# Designing a nanobody against RpoS

A phenylalanine at the end of a helix, just ahead of a loop with a pair of leucines, is the landmark of this binding site. It belongs to the putative RNA polymerase sigma factor RpoS from Gammaproteobacteria, of which the sequence below may be a single domain. All structures and binding effects here are computed, not measured.

Target: MIHWLEELNPKQKEVLARRFGLLGYEPSTLEEVGREIGLTRERVRQIQVEGLRRLREILIKQGLNMENLFNVEED

Starting nanobody (VHH): QVQLVESGGGLVQPGGSLRLSCAASGFVSLYLAVGWYRQAPGKQRELVARFDIFSGINYADSVKGRFTISGDNAKNTVYLQMNSLKPEDTAVYYCNARVILSIDSGTEHDYWGQGTQVTVSS

Folding the sequences together gives this model.
């Protein structure tokens, strides 16, 4: 596990991992994730957006490196 | 619209080297993963090397120590340096990227290149 993931809160991490098939999960739809963790599809979508924005901020702060290929141009 | 274009494949003798390139074009908000897969005739497509923002760089056991994934963000290009090539490395090599085009939609998309042939033979 890459160390910057510790900057995501546990719910963001779980939602992203389930949606995109990471950290040992199989990929799931927003609706399927909601059923698994007891949230509405819309709430899961909001958590996903918050998590992705946070992840993008973390990657920009870390700079571009080998583990980070193609992520977001710097100003 | 995202496009991935592979290049650098070819015919090489055992023990030789090749460097594959995958040039990406089109706007992407976030790359979740980029990597290389290969498929030999009659076999399933298999992972070769992949960078994943959560798990980092992963290599297939059969290529560890011989292949290296890298990138050049200025050129939006991912590379696969292939050293000490063996006949069993013969396959079509595909570039793959899993991306988020818009963070607000949060919808992931998988993109694949058309592949580049690598043949290792005497």
């Amino acid at each position: 596990m890459i160390h910057w993931l510790e900057e995501l809160n546990p719910k963001q991490k779980e939602v992203l991992a389930r949606r995109f098939g990471l950290l040992g999960y199989e990929p799931s739809t927003l609706e399927e994730v909601g059923r698994e963790i007891g949230l509405t599809r819309e709430r899961v979508r909001q958590i996903q957006v918050e998590g992705l924005r946070r992840l993008r901020e973390i990657l920009i702060k870390q700079g571009l490196n080998m583990e980070n290929l193609f992520n977001v141009e710097e100003d | 619209q995202v496009q991935l274009v592979e290049s650098g494949g070819g015919l090489v003798q055992p023990g030789g080297s090749l460097r594959l390139s995958c040039a990406a074009s089109g706007f992407v908000s976030l790359y979740l993963a980029v990597g290389w897969y290969r498929q030999a005739p009659g076999k399933q497509r298999e992972l070769v090397a992949r960078f994943d923002i959560f798990s980092g760089i992963n290599y297939a056991d059969s290529v560890k120590g011989r292949f290296t994934i890298s990138g050049d963000n200025a050129k939006n290009t991912v590379y696969l340096q292939m050293n000490s090539l063996k006949p069993e490395d013969t396959a079509v090599y595909y570039c793959n990227a899993r991306v988020i085009l818009s963070i607000d939609s949060g919808t992931e998309h998988d993109y694949w290149g058309q592949g580049t042939q690598v043949t290792v033979s005497s």

Numbering is sequential along each chain and follows no antibody scheme. The landmark is the target's F20, and the loop leucines are its L22 and L23. Mutations are always in the binder. Each round modifies the current lead, initially the starting nanobody, and is compared with it.

## Round 1: F54N and G56K

The F54N/G56K variant is predicted to engage the target about as strongly as the current lead. In CDR2, F54 lies among the target's L5, L8, L16, L22, L23 and L55, with a backbone hydrogen bond to I2. The pose shifts, and N54 meets target H3 and L5, hydrogen bonding to the backbone of W4 and L5. Binder S55 also bonds to the target backbone, while K56 finds no lasting partner. The new polar contacts may offset the lost hydrophobic ones. The lead is unchanged.

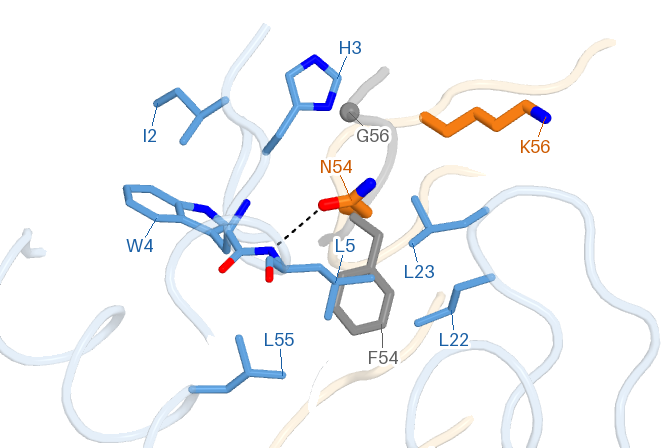
F54N and G56K, with old side chains gray, new ones orange, and target residues including I2, W4, L5 and L22 blue. Only one of the repeated predictions is pictured each time, with dashes for its possible hydrogen bonds; the text follows the consensus of the predictions, so the two can differ.

## Round 2: I53V and F54L

The predicted effect of I53V with F54L is favorable for binding. V53 keeps the isoleucine's contact with target L55. L54 gives up the backbone bond to target I2 and contact with L8, L16 and L55, but stays against L5, L22 and L23 and adds A17. Smaller aliphatic side chains may fit this hydrophobic patch more comfortably, though neither mutation can be credited alone. Both are carried forward.

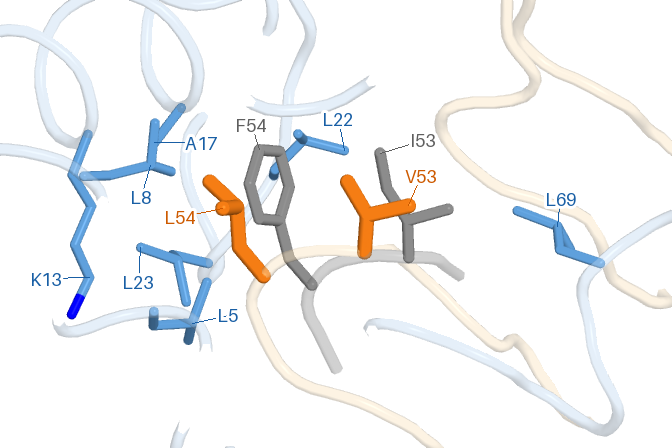
I53V and F54L near target L5, A17, L22 and L23.

## Round 3: L54Y and R98T

Versus the current lead, L54Y with R98T is predicted to bind worse. Y54 trades target L5, A17 and L23 for W4 and F20. In CDR3, R98 rests on target F20 and hydrogen bonds to its backbone, whereas the short T98 makes no sustained contact. Binder I100 loses F20 too. New contacts further along CDR3 apparently fail to compensate, and the pair is dropped.

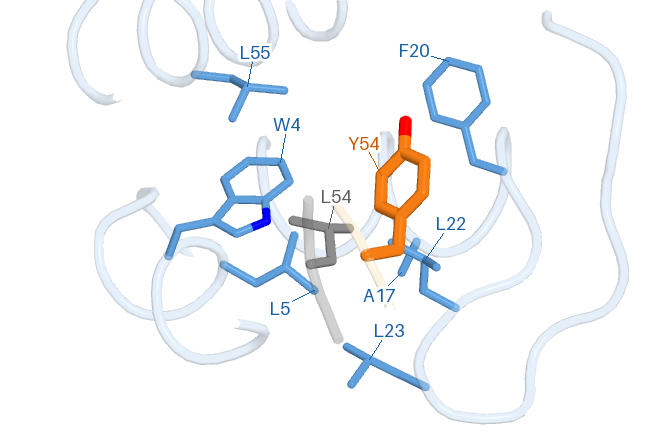
L54Y with target W4, L5, A17, F20 and L23.

## Round 4: V53M and E108L

V53M and E108L leave the binder's modelled hold on the target looser. V53 touches target L55, but M53 only grazes L59. In CDR3, L108 keeps target F20 and reaches P27, while forfeiting the glutamate's salt bridge to R19. Either loss could be responsible, and neither mutation is kept.

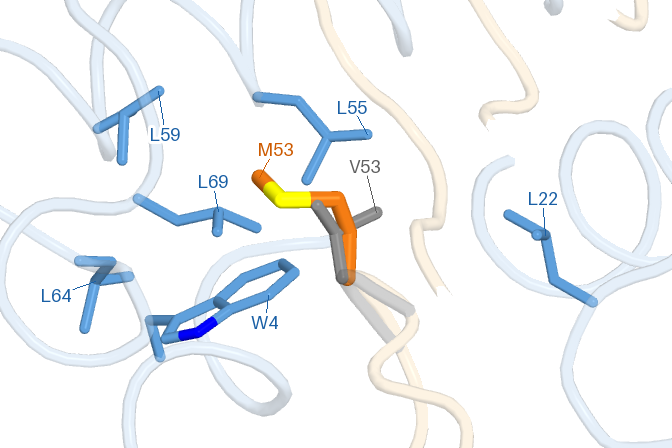
V53M near target W4, L55 and L59.

## Round 5: L32I and L54N

The L32I/L54N variant is predicted to engage the target far less strongly than the current lead. Beforehand, L32 in CDR1 touches target F20, and L54 fills the patch around L5 and L22. The variant has no reliable placement, so its contacts cannot be read. N54 was tolerated in round 1 with different neighbors and a shifted pose, so asparagine alone is not a sufficient explanation. The lead stands.

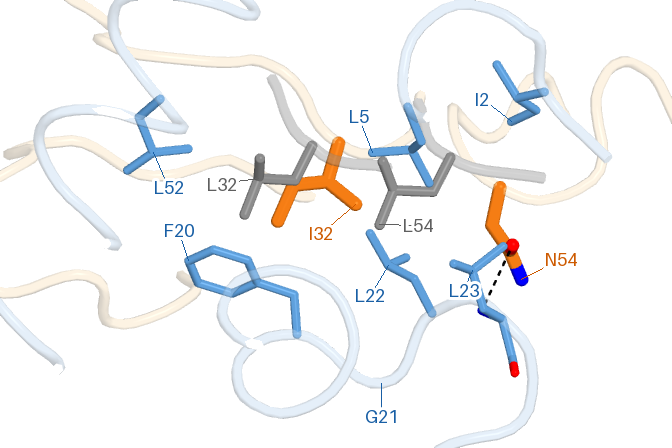
L32I and L54N with target L5, F20, L22 and L23.

## Round 6: G106Q

G106Q has an unfavorable predicted effect on binding. The CDR3 glycine only brushes target R19 and Q48, whereas glutamine lies against R45, Q48 and V49 and hydrogen bonds to Q48. These added contacts do not explain the decline. The loop may need glycine's backbone freedom, and G106 stays.

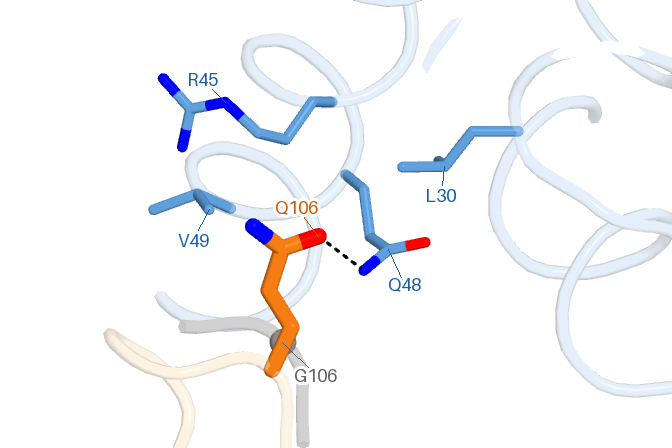
G106Q beside target R45, Q48 and V49.

## Round 7: V53S, I100R and I103M

Versus the current lead, V53S, I100R and I103M together are expected to bind far worse. In the lead, V53 touches target L55, I100 spans F20 and L52, and I103 lies along L52, R53 and R56. The variant cannot be positioned with confidence. A positive charge between F20 and L52 is a plausible problem, but the other mutations may contribute. All are discarded.

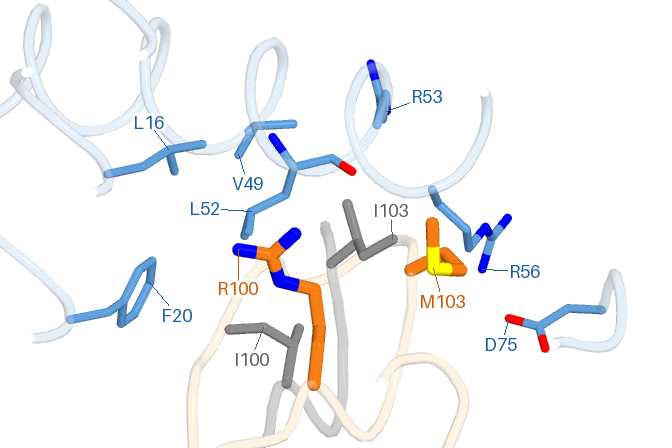
I100R and I103M laid onto the earlier design's pose, near target F20, L52, R53 and R56.

## Round 8: L30I, S55A and D104E

L30I, S55A and D104E leave the predicted hold tighter. In CDR1, I30 exchanges target L55 for L52 while keeping R56. A55 settles against target L23, which serine hardly reaches, and E104 preserves the aspartate's salt bridge to target R53. Binder L32 also gains target L22. Better nonpolar fit with the charge pair intact may explain the gain, though individual shares are unknown. This variant becomes the current lead.

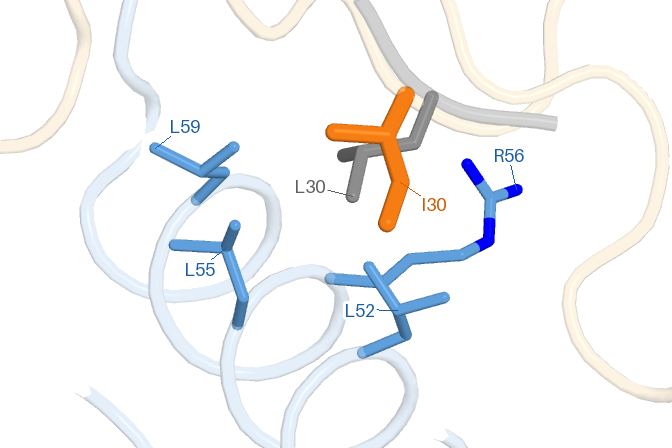
L30I with target L52, L55 and R56.

## Round 9: I100V

The I100V variant is computed to engage the target about as strongly as the current lead. Valine touches target F20 and L52 just as isoleucine does, suggesting that the extra carbon contributes little. The lead retains I100.

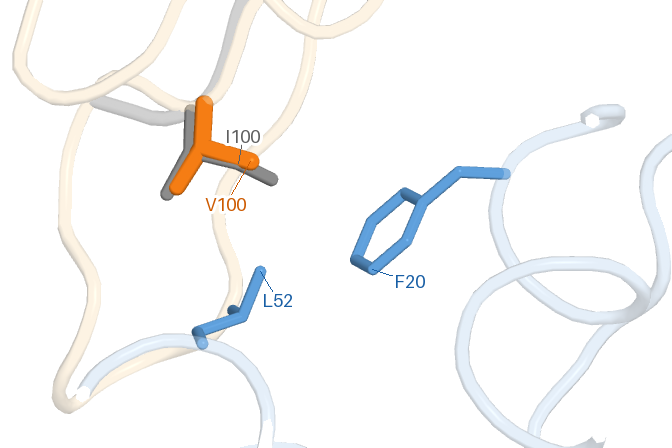
I100V with target F20 and L52.

## Round 10: E108M

For E108M, the predicted effect on binding is favorable. In the current lead, E108 touches target F20 but no longer bridges to R19. Methionine keeps F20 and extends to P27, and a flexible nonpolar chain probably suits these rings better than an unpaired charge. Binder R98 gains a hydrogen bond to the target's G21 backbone and Y31 reaches target L69, although some contacts with M66 and F70 disappear.

L108 also reached P27 in round 4, but it replaced an intact salt bridge and came with V53M. E108M is carried forward.

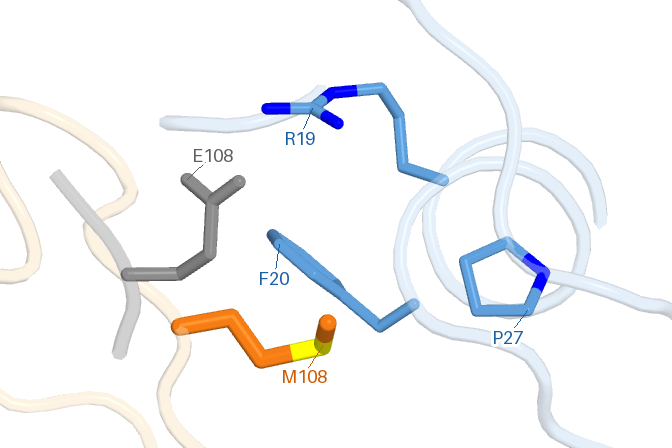
E108M with target R19, F20 and P27.

## Round 11: F51A and D52Y

Versus the current lead, F51A with D52Y is predicted to bind far worse. In CDR2, F51 touches target I2 and F70, while A51 meets L69 and F70. D52 lies against target L22 and hydrogen bonds to the L23 backbone, but Y52 only skims the surface. Binder R50 also loses its bond to the target's G21 backbone. CDR2 seems to lose its anchoring on the target loop, and the pair is dropped.

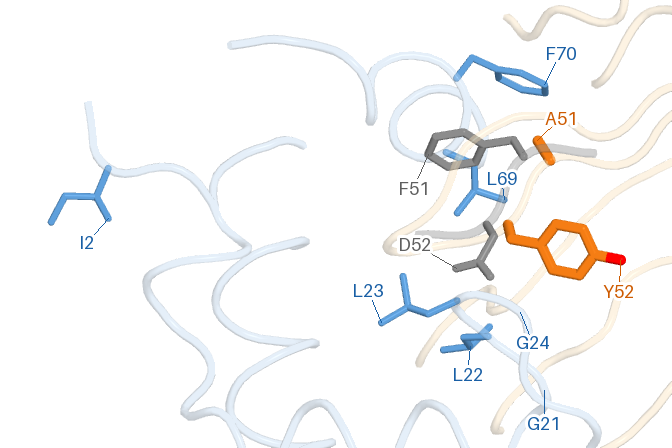
F51A and D52Y near target I2, L22, L23 and F70.

## Round 12: L54V

L54V leaves the modelled hold far looser. Leucine reaches target L5, K13, A17, L22 and L23, while the shorter valine misses K13 and A17. The loss spreads: binder D52 no longer bonds to the target's L23 backbone, and Y31 and L32 lose target L69 and L22, respectively. Despite a new backbone bond from V53 to target W4, leucine's reach appears important for seating this pose. L54 stays.

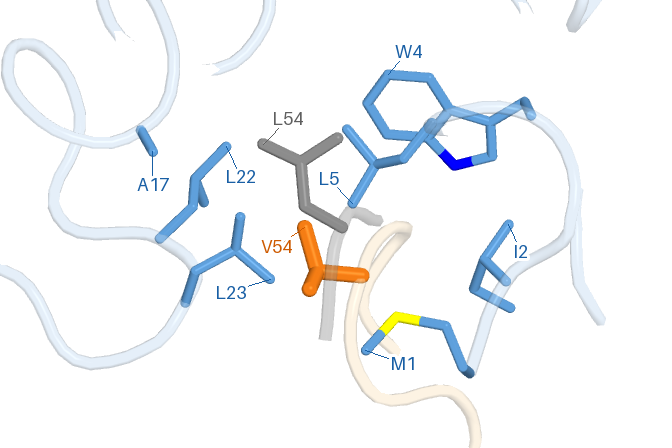
L54V with target L5, A17, L22 and L23.

## Round 13: L32I and G56Y

The L32I/G56Y variant is predicted to engage the target less strongly than the current lead. I32 keeps the leucine's contacts with target F20 and L22. Y56 lies on target L23 and G24, where glycine had only a faint contact with I2. Meanwhile, binder L54 loses target L5 and A17, and A55 loses L23. The tyrosine may displace its CDR2 neighbors, but L32I cannot be ruled out. Neither is kept.

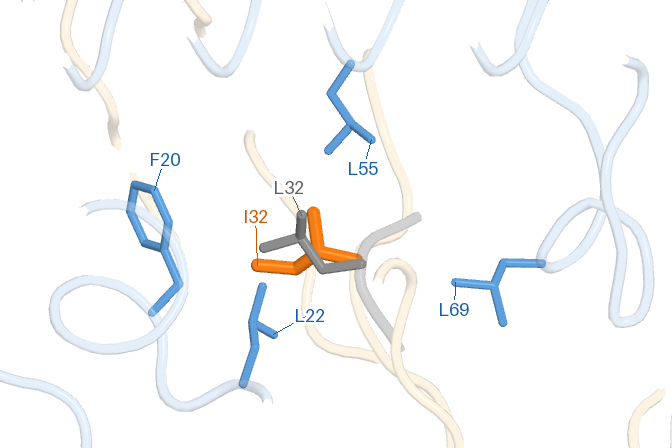
L32I beside target F20 and L22.

## Round 14: V34W, R98W and M108N

The computed effect of V34W, R98W and M108N is strongly unfavorable for binding. In CDR1, W34 keeps target F70 but swaps L69 for M66. W98 covers target F20 and P27 without arginine's hydrogen bonds to the F20 and G21 backbone. N108 retains F20 and loses P27. Added aromatic bulk apparently does not make up for these losses, though no single cause is isolated. The lead is unchanged.

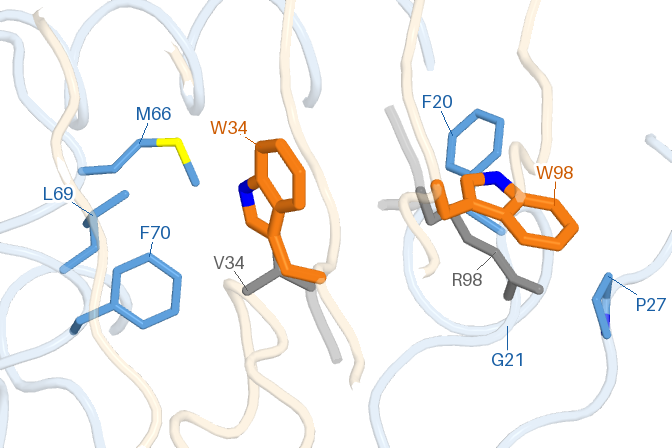
V34W and R98W with target F20, G21, P27 and F70.

## Round 15: D52E and V53I

Versus the current lead, D52E with V53I is expected to bind about equally well. E52 preserves the contact with target L22 and the bond to the L23 backbone. I53 adds target L55 and L59 to valine's contact with W4. However, binder R50, L54 and A55 lose target G21, K13 and L23, respectively. Gains and losses may cancel, and the lead stands.

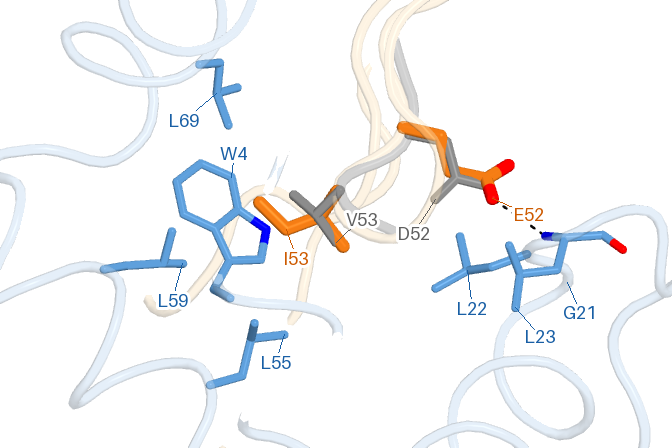
D52E and V53I near target W4, L22, L23, L55 and L59.

## Round 16: L32F and F51A

L32F and F51A leave the predicted hold far looser. The larger F32 leaves target F20 and L22 for L55, and A51 again trades I2 for L69. Binder R50 and D52 both lose their bonds to the target loop's backbone, as in round 11. That makes the shared F51A a suspect, although it is never tested alone. Both mutations are dropped.

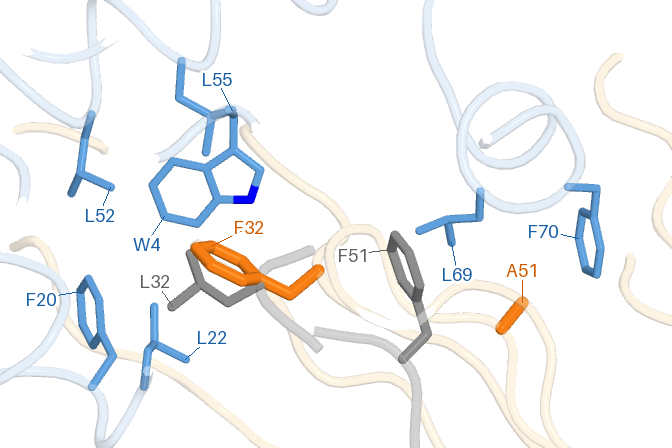
L32F and F51A with target F20, L22, L55 and F70.

## The final design

The best design overall comes from round 10 and carries L30I, I53V, F54L, S55A, D104E and E108M. It is predicted to bind far better than the starting nanobody, with a confidently modelled interface.

Final sequence: QVQLVESGGGLVQPGGSLRLSCAASGFVSIYLAVGWYRQAPGKQRELVARFDVLAGINYADSVKGRFTISGDNAKNTVYLQMNSLKPEDTAVYYCNARVILSIESGTMHDYWGQGTQVTVSS

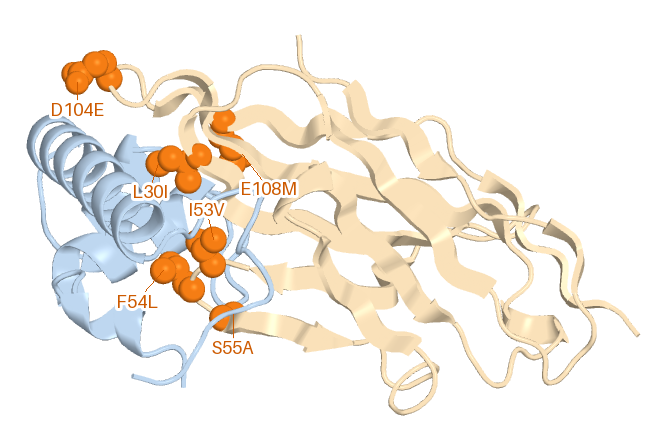
The final complex, with the target pale blue, the binder pale orange, and side chains that differ from the start as orange spheres.

## What this target wants

The predictions favor medium-sized nonpolar side chains around target F20 and its neighboring loop. Binder position 54 does best with leucine, reaching from target L5 and A17 to L22 and L23, with a small alanine beside it at 55. L32, isoleucine or valine at 100, and M108 surround target F20. I30 and I103 cover target L52 and R56, while V34 and F51 meet target F70.

The favored designs also keep polar anchors. Binder R98, R50 and an acidic residue at 52 hydrogen bond to the target backbone at F20, G21 and L23, and an acidic residue at 104 pairs with target R53.

The clearest mutations to avoid are L54V and G106Q, each predicted to weaken binding alone. Combinations that replace L32, F51 or R98, or put arginine at 100, also fare poorly, with less certain blame. The predictions give no reliable reward for extra bulk or new contacts, particularly when the anchors on the target loop are lost.